Student: The target is Immunity protein 53 from Bacillales: MRKYVKLEVPEVNIHPLRITEGWKVNYNNFFEIDPRNLEPDDDCWFMFTESLLQLYHEKSSITLDLGWNLDISPDGNYLVWIIKNMDWENPIHEFTSDNYKKVIEYIEFHLKQITFTW

The starting minibinder is: SEEEKRRERRQNRINFDIENEVRLFLLIKEVAEELLKDPSLSDEEIISRAAEEAYKEVIAAGDGELLEQLKVVYNLPAREVLKELVRKILKGLQ

Backbone model:
């Protein structure tokens, strides 16, 4: 049976994040999907993985990491970690929310602050 | 070290095609939904059968590379990764 190859993946755009100078994009699968607008059985939950966005600011050696904790689950939340010098054991900032707009605001605030500090 | 393994998993995931992973999730959901129609099956029976069927479907489609990538990303045998994925998806169906 060839059902696997015929399955249609949801077509969604990447959120157009305002990334300030000095940041490198390691990967970006932060889709333009508001989890609060999704029903629990929506196939778009499959886009909510543990590794959504990772940005690296070389000048400061700071990493911004975004994922969805309890991956592919409507019971999860966005988790933002800001890491200096690859010290994943001691993040300098940590933010948890299921609010799509607050996460964007939090990310864009820190991207700007780090760009203008370093 | 364990930290080096974490970094390797993140790097391997950077090159990983999310479309193939999502398609696998959709396959698992379809298989699990069909098995759920049989009330005599326990969750563990559904998990075992859906993981095996998903494995066979991916191989039959010629996507064995996806299974190798899953082994690297999750640091587990491919069938064990599939069982964990079925468990997560089955929980969301109930």
């Amino acid at each position: 049976m060839r059902k696997y190859v015929k399955l249609e993946v949801p077509e969604v755009n990447i959120h157009p994040l305002r990334i300030t100078e000095g940041w490198k994009v390691n990967y970006n699968n932060f889709f333009e999907i508001d989890p609060r607008n999704l029903e629990p059985d929506d196939d778009c939950w499959f886009m909510f993985t543990e590794s959504l966005l990772q940005l690296y600011h070389e000048k400061s050696s700071i990493t911004l990491d975004l994922g969805w904790n309890l991956d592919i689950s409507p019971d999860g939340n966005y988790l933002v970690w800001i890491i200096k010098n690859m010290d994943w054991e001691n993040p300098i900032h940590e933010f948890t929310s299921d609010n799509y707009k607050k996460v964007i605001e939090y990310i864009e605030f820190h991207l700007k602050q780090i760009t203008f500090t370093w | 070290s364990e930290e080096e393994k974490r970094r390797e998993r993140r790097q391997n995931r950077i090159n990983f095609d999310i479309e193939n992973e999502v398609r696998l999730f959709l396959l698992i959901k379809e298989v699990a939904e069909e098995l759920l129609k049989d009330p005599s099956l326990s969750d563990e029976e559904i998990i075992s059968r859906a993981a095996e069927e998903a494995y066979k479907e991916v191989i039959a489609a010629g996507d064995g590379e996806l299974l190798e990538q899953l082994k690297v990303v999750y640091n587990l045998p491919a069938r064990e990764v599939l069982k964990e994925l079925v468990r997560k998806i089955l929980k969301g169906l109930q």

Every structure and binding verdict here comes from computation rather than experiment.

Tighter or looser binding after R23K/A78P?

Tutor: Neither, really, in the prediction. Binder Arg23 lies against target Tyr4, Leu7 and Val9 and hydrogen-bonds to the Leu7 backbone. Lysine keeps only the Tyr4 and Leu7 packing, while binder position 78 has no steady contact either way. The start remains our baseline.

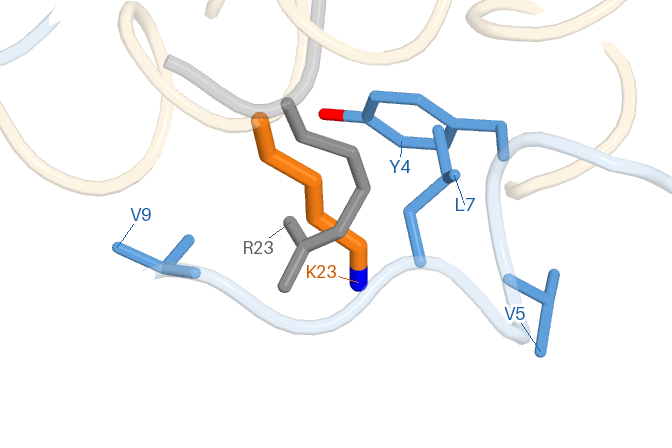
R23K beside target Tyr4, Val5, Leu7 and Val9, with the old side chain gray, the new orange and target residues blue. The close-ups each come from a single predicted structure, whose polar contacts are dashed; the discussion ignores those that don't recur across predictions.

Student: Tell me plainly whether E3Y/R13S/V22L helps or harms binding.

Tutor: It harms predicted binding badly. Binder Tyr3 gains target Trp81, Trp88 and Glu89, and position 13 loses a faint contact with target Ser51. Binder Leu22 meets target Val9, Phe46 and Met47, as valine does. The larger leucine may fit poorly, but the contacts alone don't explain the drop.

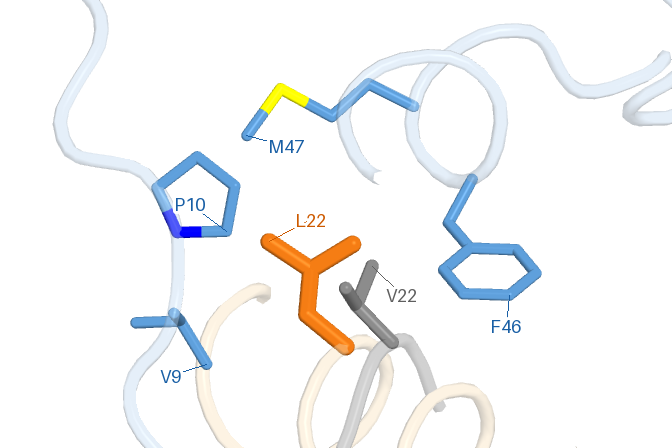
V22L among target Val9, Pro10, Phe46 and Met47.

Student: Can I order R13L/E30Q without worrying about losing binding?

Tutor: Binding is predicted to hold steady. Binder position 13 again gives up its brush with target Ser51, and position 30 only grazes target Lys3 and Leu7, charged or neutral. The baseline stays.

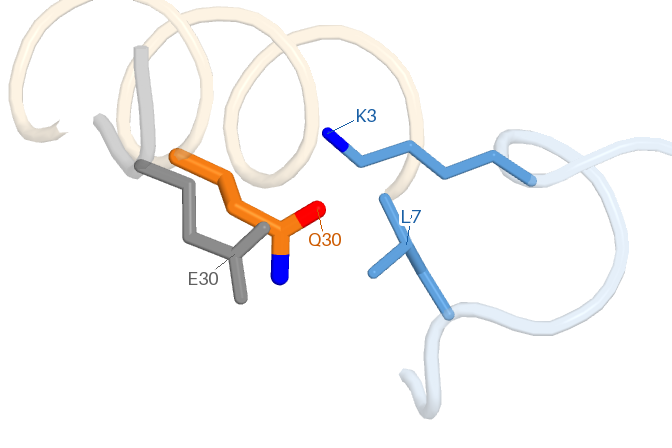
E30Q near target Lys3 and Leu7.

Student: Describe the binding consequence of the D63Y mutant.

Tutor: Improvement, as modelled. Asp63, in the binder's fourth helix, touches and hydrogen-bonds to target Tyr4. Tyrosine gives up that bond but rests against both Tyr4 and Val5, so broader nonpolar contact may be worth more here. Elsewhere, binder Arg10, Gln11 and Asn20 gain contacts, while Ile14 leaves target Tyr27. This becomes the baseline.

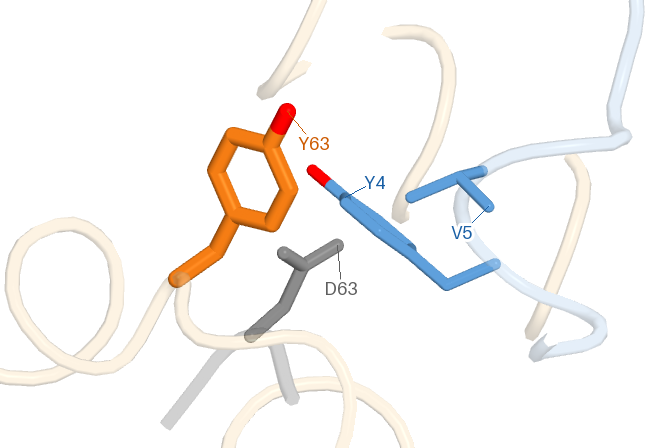
D63Y beside target Tyr4 and Val5.

Student: Would E21D/V22N help or hurt the interaction with the target?

Tutor: Hurt, severely, by prediction, and no reliable bound arrangement emerges. In the baseline's second helix, Glu21 skims target Thr49, while Val22 nestles against target Val9, Phe46 and Met47. Polar asparagine probably suits that greasy patch poorly, though the edits aren't separated.

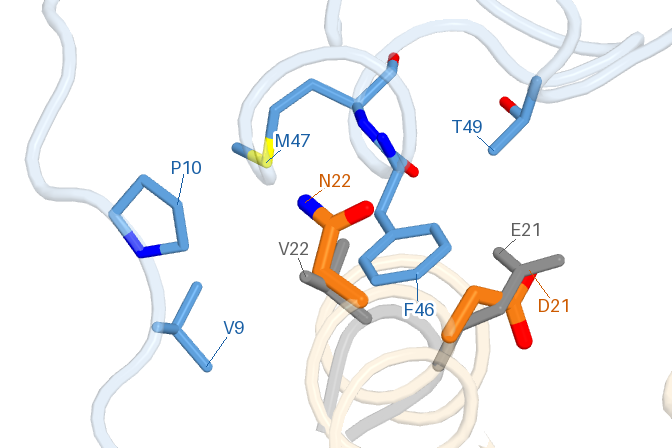
V22N/E21D laid onto the baseline's pose, near target Val9, Phe46, Met47 and Thr49.

Student: Is the E68D mutant better, worse, or the same as the baseline for binding?

Tutor: The same, as computed. Neither acid at binder position 68 holds on to the target, and the contact shifts around target Arg2 and Lys3 have little net effect. The edit isn't kept.

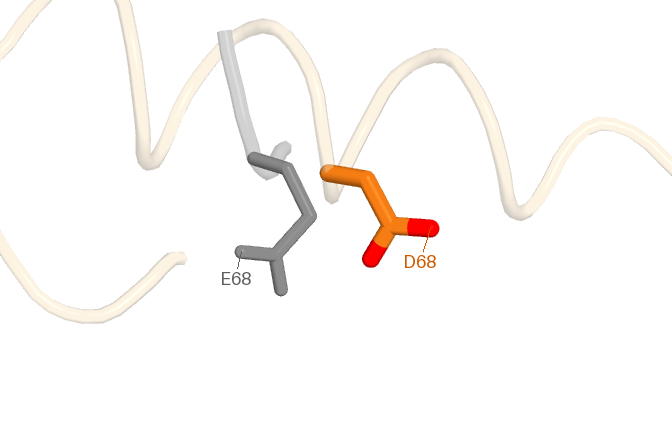
E68D, with no target residue close enough to draw.

Student: Tighter or looser binding after R13M/I18N/K29I?

Tutor: Far looser, the prediction says, with no trustworthy placement of the binder. In the baseline, Arg13 contacts target Tyr27 and Ser51, Ile18 covers target Asn29 and Phe31, and Lys29 pairs with target Asp43 while leaning on Phe46. Losing nonpolar cover or that salt bridge could each be costly.

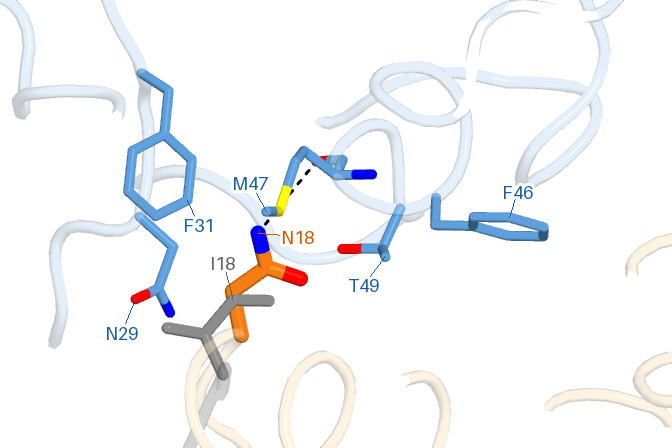
I18N with target Asn29, Phe31, Phe46, Met47 and Thr49.

Student: Tell me plainly whether R13E/I18V/E19F helps or harms.

Tutor: Neither, really, for predicted binding. Binder Glu13 keeps arginine's partners and adds a hydrogen bond to target Ser51. Binder Val18 retains isoleucine's contacts, and Phe19 reaches beyond target Val9 to Phe31 and Met47. However, binder Arg10 loses its bond to the target Leu79 backbone. Gains and losses may cancel, and the baseline stands.

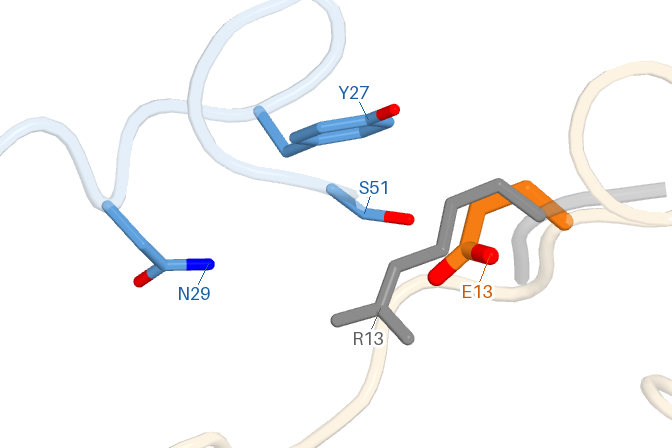
R13E near target Tyr27, Asn29 and Ser51.

Student: Can I order Q11R/N20Q/E33K without worrying about losing binding?

Tutor: Yes, going by the prediction, binding should improve. Arg11, in the binder's first helix, keeps glutamine's contact with target Trp88 and adds a salt bridge to Glu89. Binder Gln20 retains a backbone hydrogen bond to target Tyr4 and adds packing and further bonding there, while position 33 stays off the interface. Either new interaction could contribute, and all three edits enter the baseline.

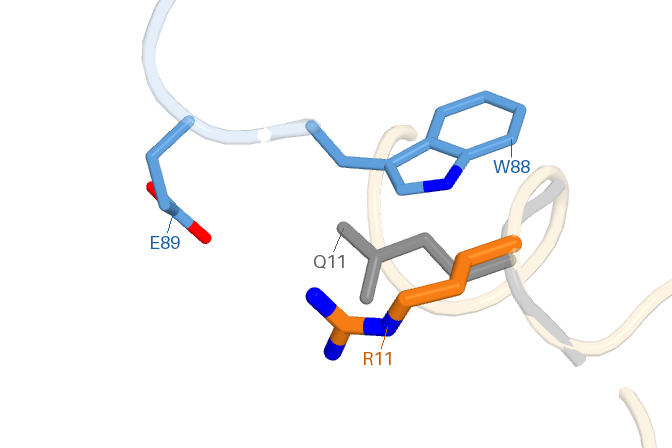
Q11R beside target Trp88 and Glu89.

Student: What is the binding consequence of E53D?

Tutor: None, as modelled. Binder Glu53, in the third helix, touches target Met1, and the shorter aspartate doesn't. That contact seems dispensable, but the baseline keeps glutamate.

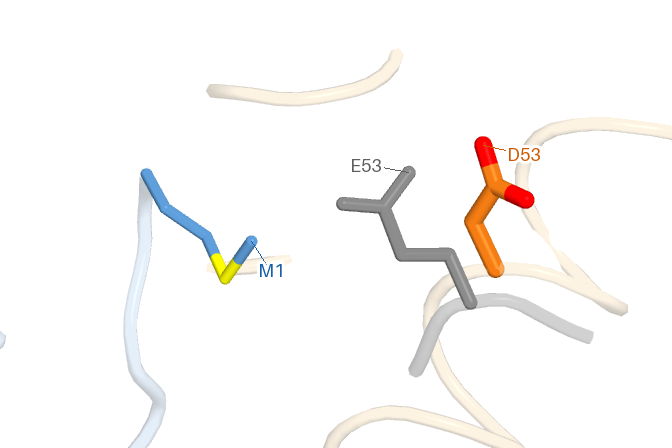
E53D near target Met1.

Student: Would R23K/F25H/Y63D help or hurt the interaction?

Tutor: Hurt, by prediction. Binder Lys23 loses target Val5, Val9 and the bond to the Leu7 backbone. Binder His25 stays on target Phe46 and bonds to its backbone, but lacks phenylalanine's contact with Ile72. Y63D undoes an edit that helps by itself, so it plausibly shares the blame.

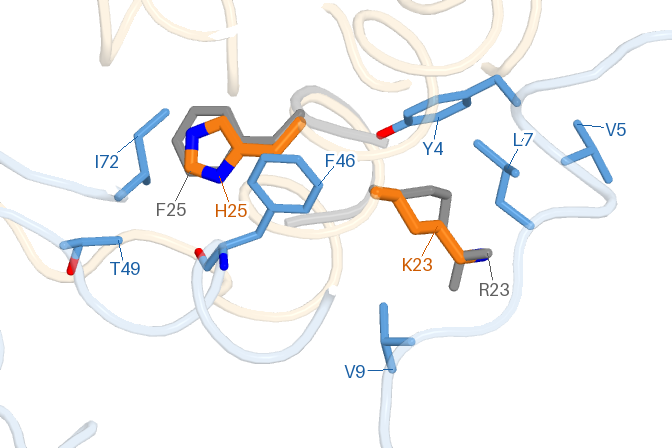
R23K/F25H with target Tyr4, Leu7, Val9, Phe46 and Ile72.

Student: Is R23V/I89A better, worse, or the same as the baseline?

Tutor: Much worse in computed binding. Binder Val23 hardly reaches target Leu7 and Val9 and lacks arginine's hydrogen bond, while binder Gln20 lets go of target Tyr4. In the binder's fifth helix, Ile89 sits against target Phe46 and Ile72, but alanine merely grazes Ile72. Both smaller side chains probably leave gaps.

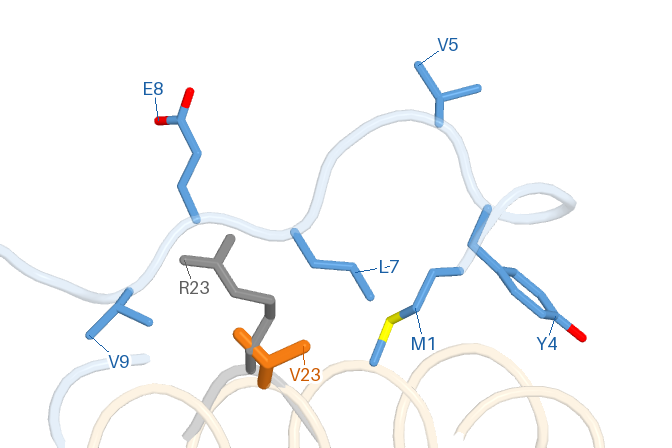
R23V beside target Tyr4, Val5, Leu7 and Val9.

Student: Tighter or looser binding after E21Q?

Tutor: Looser, as predicted. Binder position 21 only skims target Thr49 either way, so local contacts don't explain it. Elsewhere, binder Arg10 and Lys88 lose packing against target Glu50 and Asp71 respectively, which suggests an indirect effect of removing the charge.

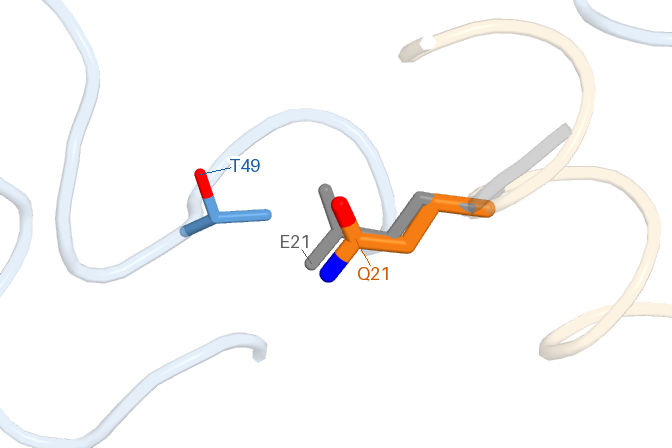
E21Q near target Thr49.

Student: Tell me plainly whether F16I/Q20N helps or harms.

Tutor: It helps predicted binding. Binder Phe16, in a loop, has no steady contact, and isoleucine just brushes target Asn29. Binder Asn20 keeps only the backbone bond to target Tyr4, so glutamine's extra contacts appear unnecessary. Meanwhile binder Arg7 gains target Trp88, and binder Tyr63 regains target Val5. The binder may settle better overall, though neither edit can take sole credit. Both join the baseline.

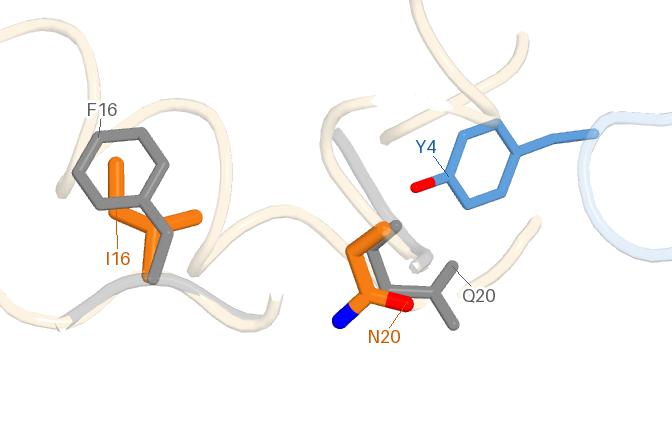
Q20N/F16I with target Tyr4.

Student: Can I order L66D without worrying about losing binding?

Tutor: No, binding is expected to drop sharply. Binder Leu66 scarcely meets target Tyr4, and aspartate has no steady contact. Yet binder Asn20 and Arg23 both lose contacts with that tyrosine, and binder Glu3 and Glu4 come near like charges, target Glu94 and Glu89. Perhaps leucine supports the binder's fold in a way a charged residue cannot.

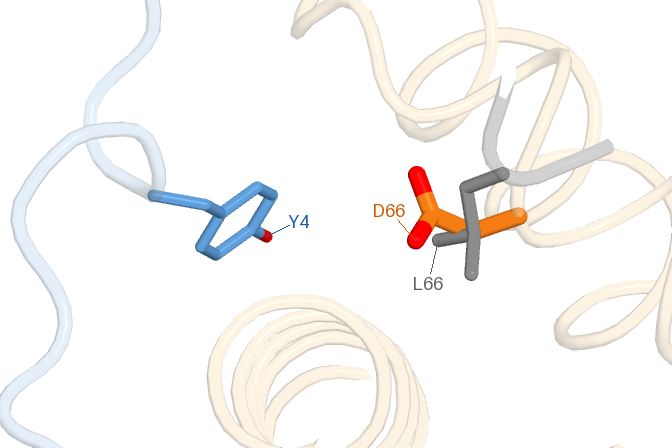
L66D near target Tyr4.

Student: Describe the binding consequence of R11Y.

Tutor: Decline, as computed. Binder Arg11 lies against target Trp88 and pairs with Glu89, whereas neutral tyrosine loses the salt bridge and hardly touches the tryptophan. Binder Arg6 and Arg7 also lose contacts, and new bonds from Arg13 and Asn15 apparently don't compensate.

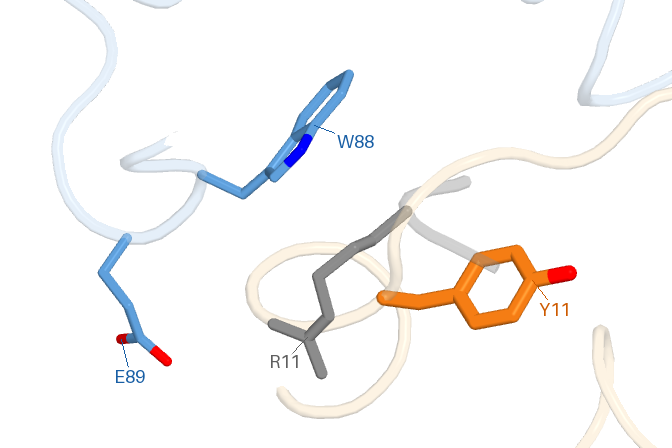
R11Y beside target Trp88 and Glu89.

Student: Would F25P/Y63D help or hurt the interaction?

Tutor: Hurt, and heavily, in the prediction. Binder Phe25 spans target Phe46, Thr49 and Ile72. Proline keeps only Phe46 and, lacking a backbone amide hydrogen, may distort the second helix. Binder Asp63 recovers its hydrogen bond to target Tyr4 but loses Val5. Both edits probably contribute.

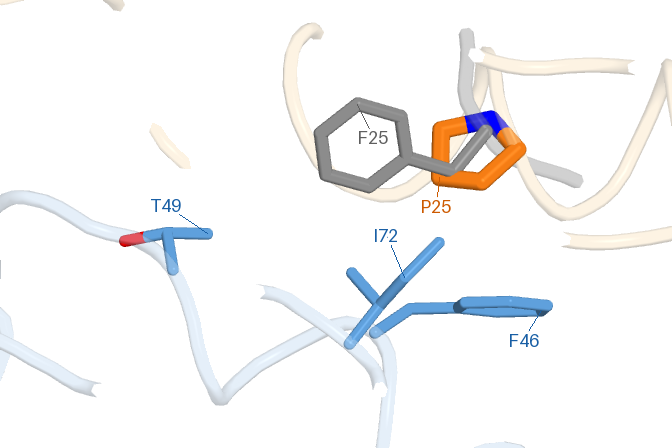
F25P with target Phe46, Thr49 and Ile72.

Student: Which design comes out best overall?

Tutor: The one carrying Q11R/F16I/E33K/D63Y, with position 20 back at asparagine. Its predicted binding is far better than the start's, and its interface is modelled with confidence.

Its sequence is: SEEEKRRERRRNRINIDIENEVRLFLLIKEVAKELLKDPSLSDEEIISRAAEEAYKEVIAAGYGELLEQLKVVYNLPAREVLKELVRKILKGLQ

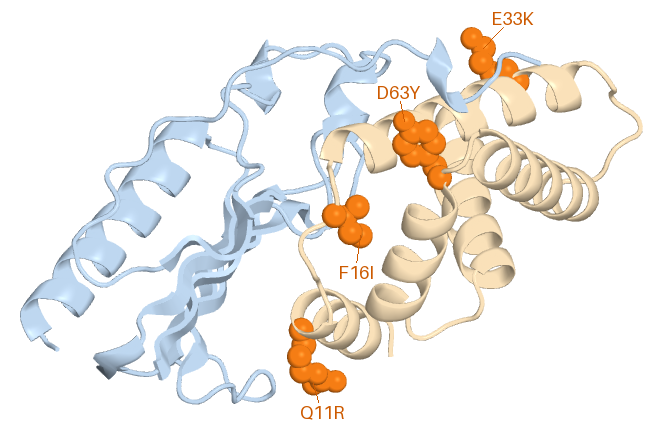
The final complex, with the target pale blue, the binder pale orange and side chains that differ from the start as orange spheres.

Student: What does this target want from a binder?

Tutor: The predictions favor a nonpolar core: binder Ile18 against target Phe31, and binder Val22, Phe25, Leu26 and Ile89 around target Phe46. At the target's N-terminal stretch, they favor tyrosine at binder position 63 and a long side chain such as arginine at 23.

Around that core, they favor positive charges facing the target's acids. Binder Arg7 and Arg11 pair with target Glu89 beside Trp88, while binder Arg9, Arg10, Lys29 and Lys88 pair with target Glu50, Asp65, Asp43 and Asp71 respectively.

Single edits argue for keeping binder Arg11, Glu21 and Leu66, although the last two hardly touch the target. Combined edits warn, less specifically, against polar residues at binder positions 18 and 22, extra bulk at 22, proline at 25, loss of the charge at 29, and small side chains at 23 and 89.